Student: How does a binder grip a long helix whose greasy stripe of leucines and isoleucines is bordered by charged side chains? That is the problem at this site on an IS element transposase from Corynebacterium.

The target sequence is MVRTYSPAFREAAVRMMISHREEYKCSRWAAAVAISEKIGASPNSIYAWFKKSTFETIESDDFDLAYYKERIERLESEIQRLQKTIKFLRTTIIILSNSLHFG

The starting minibinder, 78 residues long, is SRALRERYKMLLREADATNQKFIEMKAALIALHDYAKNELGDQALADFIQDLIDLAESLMRRYRPVSKELKEIIKALA

Here is the predicted structure of the unmutated complex.
């Protein structure tokens, strides 16, 4: 017999799982098991609903996007600093090569 | 997002090209150092060039974590 859960029930289960992970800082699977014990749906079902959920994905994407945008700006700045030093070294090598009649 | 991932990939290509330029410049500096020391006998100039070699090496060390982080982010955004 195939158990069918309403969209509202699935959404509630996912919200419980998200809250549980925020409170206990546990793995996704551990949270799915904990919520399964409360509401009776299998941990596999709850985990699958969580993976397809828009709640954590939307919030996670917003936080992840800001984090990655900040990180790319820091990495761009570091690369630009390295490139500035490349310009200095390249100029110095040219001057030395010309002055020494090397190469 | 796909647009952000592509921006990271462009940045990784830029970082790799930058590191390749460090490698090439270090080789040139070593040749100049050896010339100044062995052919010219100018130890002060050789020491100055050695400082430039040390600078290039320190920058290559700073490149490594940048490259590693870029690769990890690109994989995470796949």
């Amino acid at each position: 017999m195939v158990r069918t859960y309403s969209p509202a029930f699935r959404e509630a289960a996912v919200r419980m799982m998200i809250s549980h992970r925020e409170e206990y800082k546990c793995s996704r699977w551990a949270a799915a098991v904990a919520i399964s014990e409360k509401i009776g749906a299998s941990p596999n079902s709850i985990y699958a609903w969580f993976k397809k959920s828009t709640f954590e994905t939307i919030e996670s994407d917003d936080f992840d996007l800001a984090y990655y945008k900040e990180r790319i700006e820091r990495l761009e700045s570091e690369i630009q600093r390295l490139q500035k030093t490349i310009k200095f070294l390249r100029t110095t090598i040219i001057i030395l090569s010309n002055s020494l009649h090397f190469g | 997002s796909r647009a952000l991932r592509e921006r990271y990939k462009m940045l990784l290509r830029e970082a790799d090209a930058t590191n390749q330029k460090f490698i090439e410049m270090k080789a040139a500096l070593i040749a100049l150092h050896d010339y100044a020391k062995n052919e010219l006998g100018d130890q002060a100039l050789a020491d100055f060039i050695q400082d430039l070699i040390d600078l290039a090496e320190s920058l290559m060390r700073r490149y490594r974590p940048v490259s590693k982080e870029l690769k990890e982010i690109i994989k995470a955004l796949a």

Tutor: It lays two helices along that stripe, with salt bridges at the edges. Structures and outcomes here are all computed: a prediction, not an assay, decides each verdict. Each trial is compared with the parent sequence, the best design so far.

Student: If the parent sequence acquires E69W, which way does binding move?

Tutor: Downward, the prediction says. Binder E69 rests against target R71 and L75 and forms a salt bridge with R71. Tryptophan cannot supply that charge, a plausible cost, though its own placement is uncertain. E69 stays.

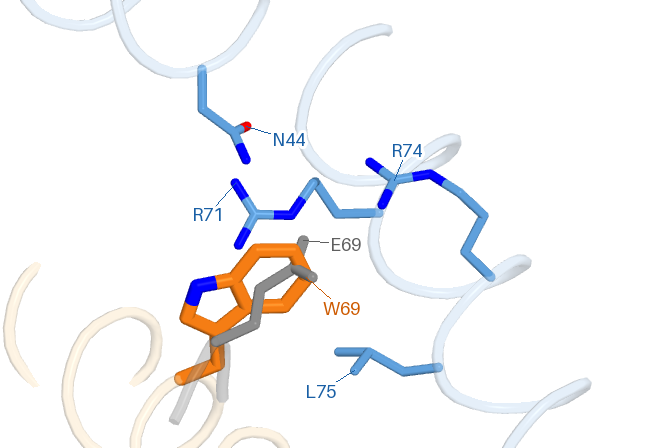
Binder E69W beside target N44, R71, R74 and L75, with the old side chain gray, the new one orange and target residues blue. The close-ups each come from a single predicted structure, whose polar contacts are dashed; the discussion ignores those that don't recur across predictions.

Student: Does F22I retain, exceed or fall short of the parent's binding?

Tutor: It is predicted to exceed it by far. Binder F22 meets target L82 and I86, while isoleucine meets only I86. Elsewhere, binder F48 and R62 gain target T92 and L82, and binder E14 and A15 lose their contacts. Perhaps the smaller side chain lets the helices settle better. F22I is carried forward.

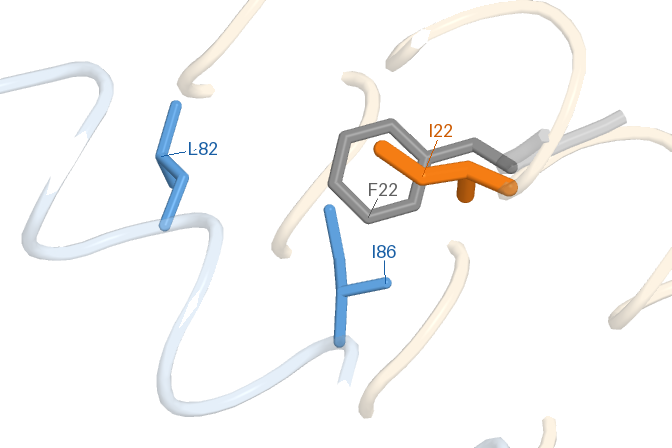
Binder F22I beside target L82 and I86.

Student: Does L4Q+A31K gain or lose affinity?

Tutor: Neither; predicted affinity is about the same. Glutamine gives up binder L4's contact with target Y68, while lysine touches target F102 as alanine does. Both changes seem tolerated, but neither is kept.

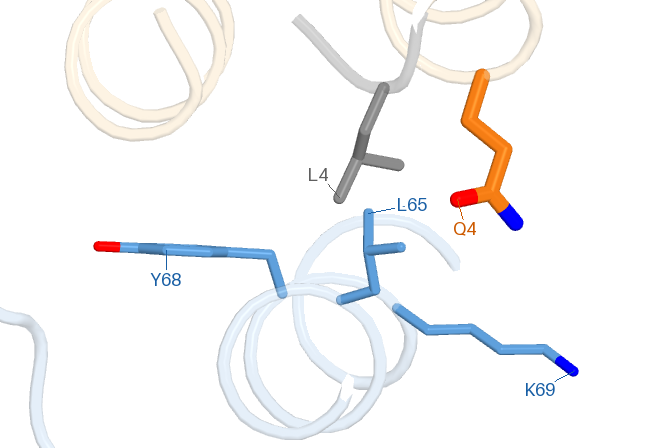
Binder L4Q beside target L65, Y68 and K69.

Student: Where does L40G+L59I take binding?

Tutor: Down, as modelled. Glycine loses a light touch on target L100 and generally destabilizes helices. Isoleucine keeps target T85 and I86 and adds L82, so extra contact guarantees nothing. Either change could be responsible.

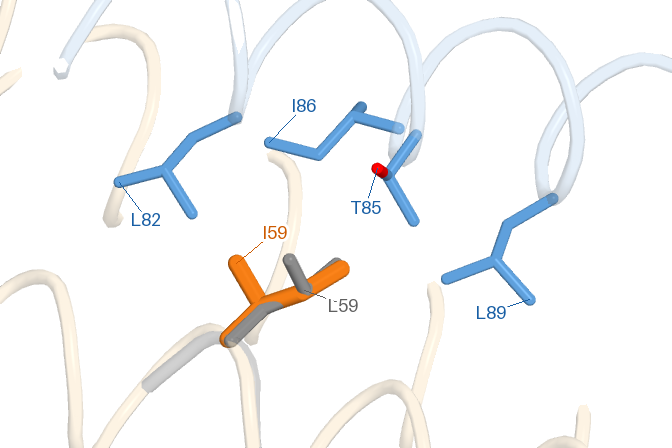
Binder L59I beside target L82, T85, I86 and L89, with the old binder laid onto the new pose.

Student: How does M25A+L59S measure up to the parent sequence?

Tutor: It exceeds it in predicted binding. Binder M25 lies across target I86, L89, R90 and I93, and binder L59 against target T85 and I86; their small replacements only graze the target. Meanwhile binder A15 gains target I79, and binder T18 gains target L82. Less bulk may allow a better fit, though neither change is isolated. Both are carried forward.

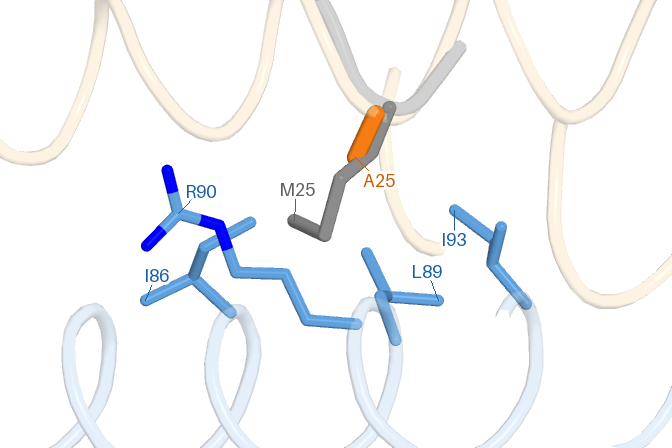
Binder M25A beside target I86, L89, R90 and I93.

Student: Is affinity gained or lost with E24P+A28S?

Tutor: Computed affinity is conserved. Serine keeps alanine's contact with target I93, and proline loses only a faint one with target R90. Proline usually strains a helix, but the pair shows no net cost.

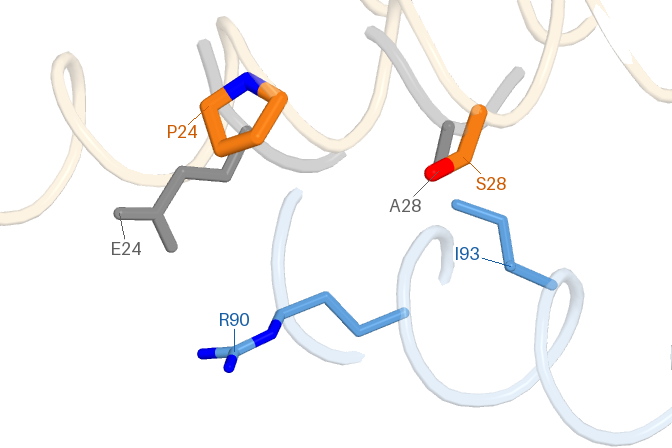
Binder E24P+A28S beside target R90 and I93.

Student: Suppose the parent sequence acquires K21S+R62Y. Does binding move?

Tutor: It is expected to stay flat. Serine replaces a positive charge near target R90 with a hydrogen bond to it. Tyrosine gives up the salt bridge to target E78 but removes a like charge near target R81, and lies against both and target L82. Gains and losses may cancel.

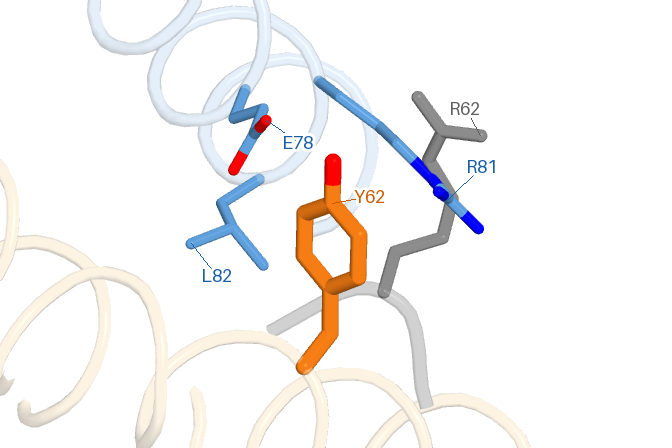
Binder R62Y beside target E78, R81 and L82.

Student: Does K21E alone match, beat or trail the parent sequence?

Tutor: It roughly matches it in predicted binding. Glutamate still touches target I86 and turns the like-charge pairing with target R90 into a salt bridge. That looks attractive, but water may screen charges at this edge. The parent sequence stands.

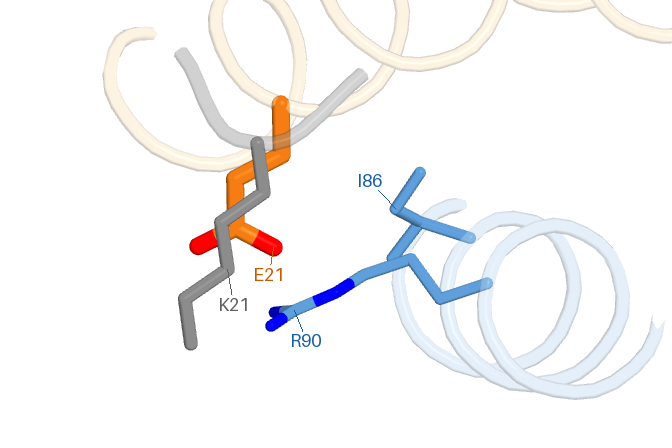
Binder K21E beside target I86 and R90.

Student: Does S59I+E69Y gain or lose affinity?

Tutor: It loses a great deal of predicted affinity. Isoleucine presses on target L82, T85 and I86, where serine hardly reaches. Tyrosine finds no stable partner, forfeiting binder E69's salt bridges to target R71 and R74. That echoes E69W, though renewed bulk at binder position 59 may also hurt.

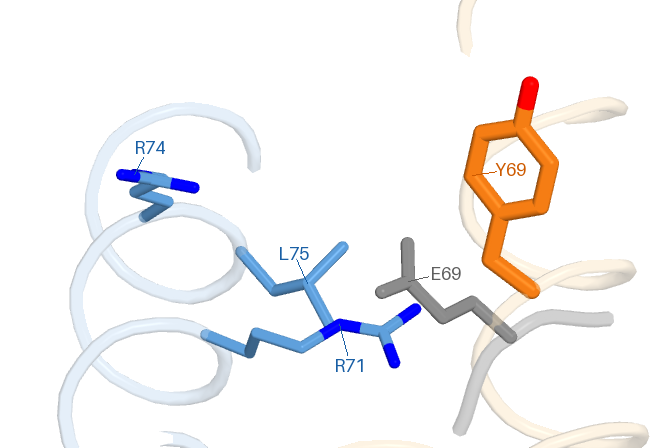
Binder E69Y beside target R71, R74 and L75.

Student: Which direction does binding take with L12K+K21E?

Tutor: Probably none; the prediction stays level. Binder position 12 has no lasting target contact with either side chain, and binder E21 again pairs with target R90 without evident benefit.

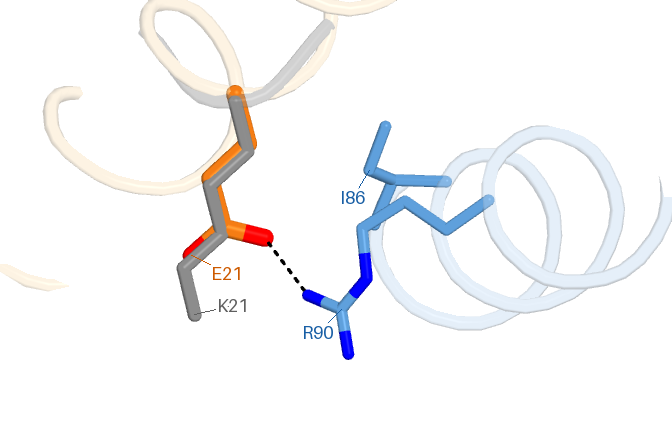
Binder K21E beside target I86 and R90, with the old binder laid onto the new pose.

Student: Does L11N+L32Y retain, exceed or fall short of the parent's binding?

Tutor: It retains it, by prediction. Asparagine keeps leucine's contacts with target I72, E76 and I79, adding a hydrogen bond to E76. Tyrosine keeps target L96 and trades target I93 and F102 for S97 and L100. Both patches stay covered, which may suffice.

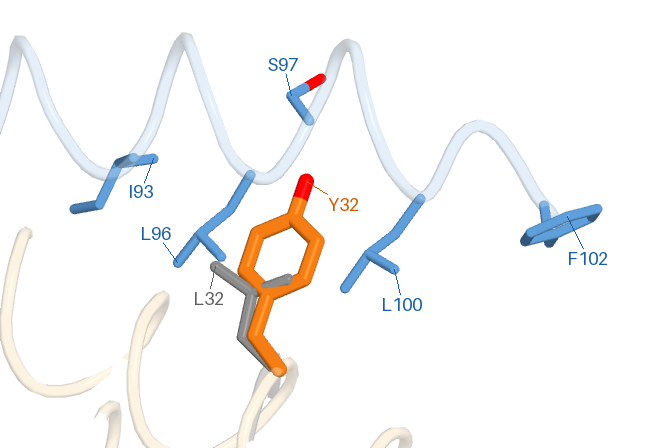
Binder L32Y beside target I93, L96, S97, L100 and F102.

Student: What does R7Y+K21Q do to affinity?

Tutor: Modelled affinity holds steady. Tyrosine stays against target I72 and exchanges arginine's salt bridge to target E76 for a hydrogen bond. Glutamine meets target I86 and R90 as lysine does. Neither positive charge appears essential.

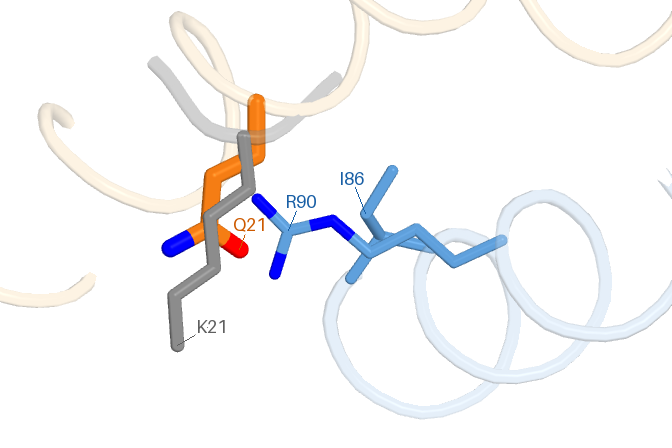
Binder K21Q beside target I86 and R90.

Student: With Y8K+A46I, which way does binding go?

Tutor: Downward, in the prediction. Binder Y8 touches target Y68, I72 and L75 and hydrogen-bonds to the backbone there; lysine keeps only a contact with target I72. Binder position 46 stays off the interface. A charge beside that greasy patch is the likelier cause, but it is not isolated.

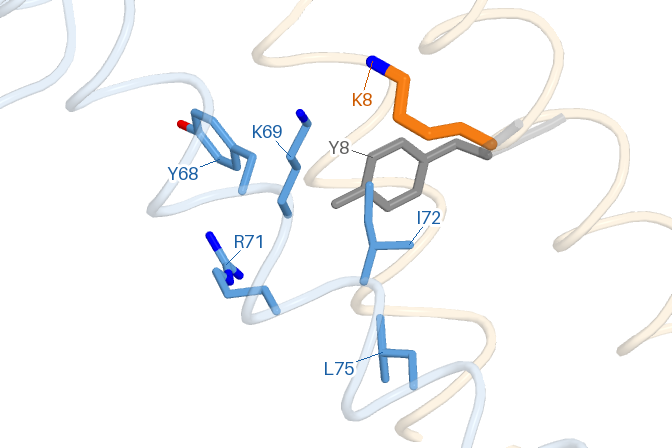
Binder Y8K beside target Y68, K69, R71, I72 and L75.

Student: How does A31P compare with the parent sequence?

Tutor: It retains the predicted binding. Proline touches target F102, as alanine and lysine do at this position, which suggests an undemanding contact.

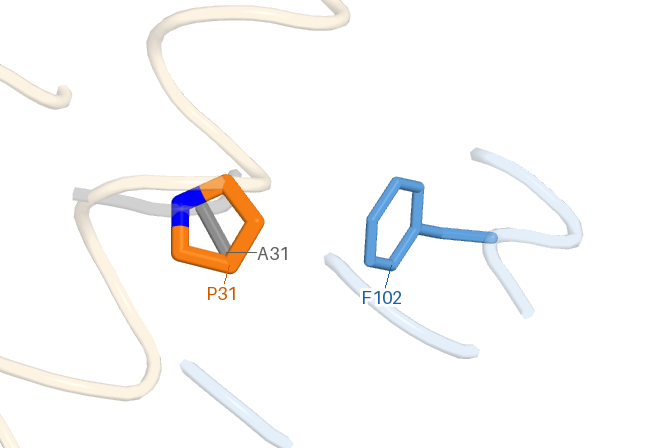
Binder A31P beside target F102, with the old binder laid onto the new pose.

Student: Does L11I gain or lose affinity?

Tutor: It loses computed affinity. Isoleucine keeps target I72 and E76 but no longer reaches target I79. Leucine and asparagine both branch farther from the backbone and both reach it, so shape may matter more than greasiness here.

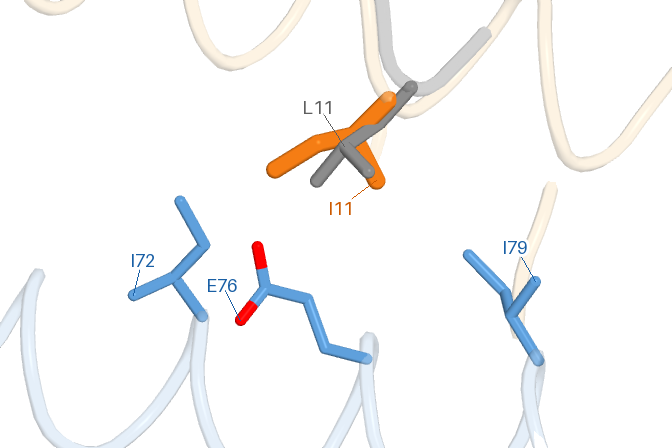
Binder L11I beside target I72, E76 and I79.

Student: If the parent sequence acquires Y8A+K21E, where does binding move?

Tutor: Upward, as predicted. Alanine keeps only target I72 of tyrosine's partners, but binder L4 gains target K69 and I72, and binder I73 also reaches target I72. Glutamate touches target I86, here without a salt bridge. Since K21E alone is neutral, Y8A probably drives the gain, perhaps by making room for its neighbours as a long, charged lysine cannot. Both changes are carried forward.

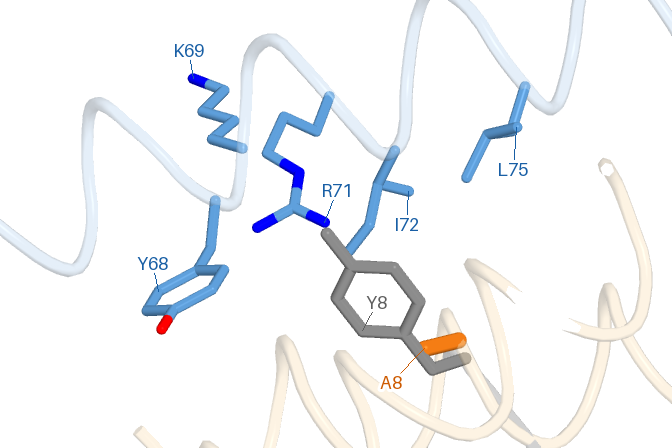
Binder Y8A beside target Y68, K69, R71, I72 and L75.

Student: Does I73V+A76Q match, beat or trail that parent?

Tutor: It matches it in modelled binding. Valine keeps target I72 but lets go of target Y68 and R71. Glutamine hydrogen-bonds to both of those and extends the interface to target W29 and Y47. One change may offset the other.

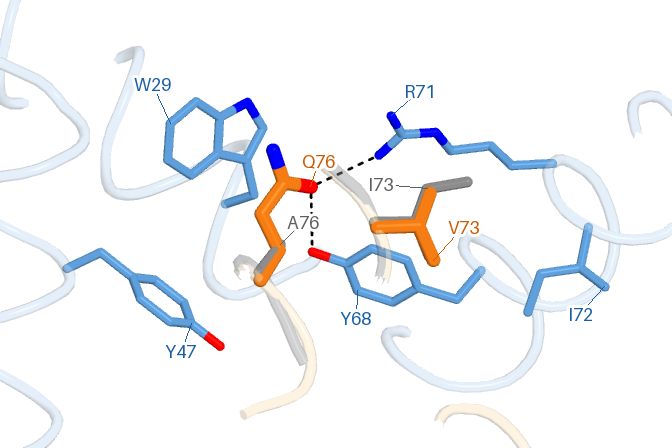
Binder I73V+A76Q beside target W29, Y47, Y68, R71 and I72, with the old binder laid onto the new pose.

Student: Is affinity gained or lost with L4M+R62Y?

Tutor: Neither, by prediction. Methionine covers target L65, Y68, K69 and I72 just as leucine does. Tyrosine again trades the salt bridge with target E78 for broader packing.

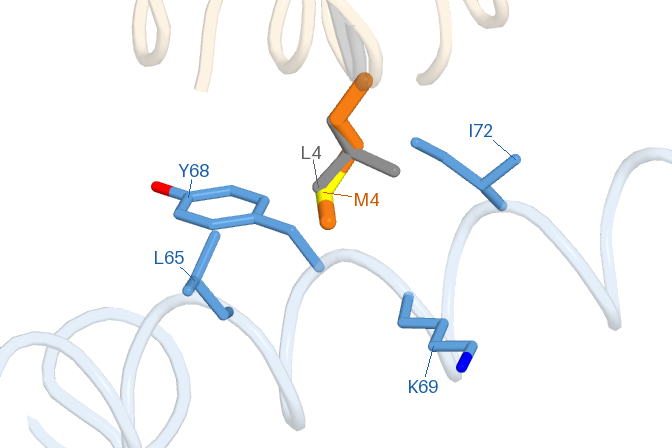
Binder L4M beside target L65, Y68, K69 and I72, with the old binder laid onto the new pose.

Student: Which way does E21S+V66F move binding?

Tutor: It is expected to fall. Serine keeps target I86 and hydrogen-bonds to target R90. Phenylalanine keeps valine's contacts with target L75 and E78 but swaps target I79 for L82. Serine appears tolerated in K21S+R62Y, so I suspect the bulky ring, without proof.

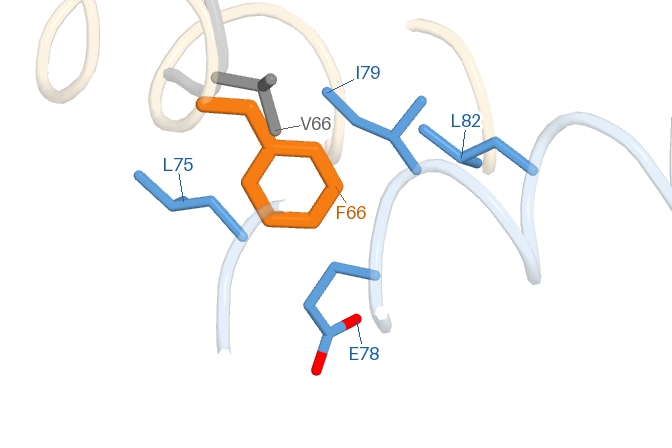
Binder V66F beside target L75, E78, I79 and L82.

Student: Which design ranks highest overall?

Tutor: The one with Y8A+K21E+F22I+M25A+L59S. It is predicted to bind far better than the start, with a confidently modelled interface.

Its sequence is SRALRERAKMLLREADATNQEIIEAKAALIALHDYAKNELGDQALADFIQDLIDLAESSMRRYRPVSKELKEIIKALA

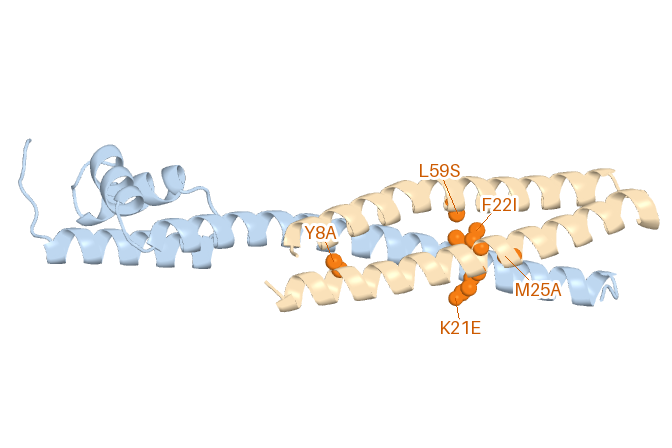
The whole final complex, with the target pale blue, the binder pale orange and side chains that differ from the start as orange spheres.

Student: So what does this target want from a binder?

Tutor: The predictions favor a long hydrophobic face without excess bulk. Binder L4, I73 and L77 gather around target Y68; binder L11, V66 and L70 cover the stretch from target L75 to I79; and binder L29, L32, I49, L52 and L55 follow target T85 through F102, though most of that last group go untested.

On the binder, they favor isoleucine over phenylalanine at 22, alanine at 8, and small residues at 25 and 59 together. They also favor side chains at 11 and 66 that reach target I79, and glutamate at 69 facing target R71 and R74. Binder positions 21, 31 and 62 seem permissive. The changes to avoid are aromatics at 69 and isoleucine at 11 and, less certainly, lysine at 8, isoleucine at 59, glycine at 40 and phenylalanine at 66.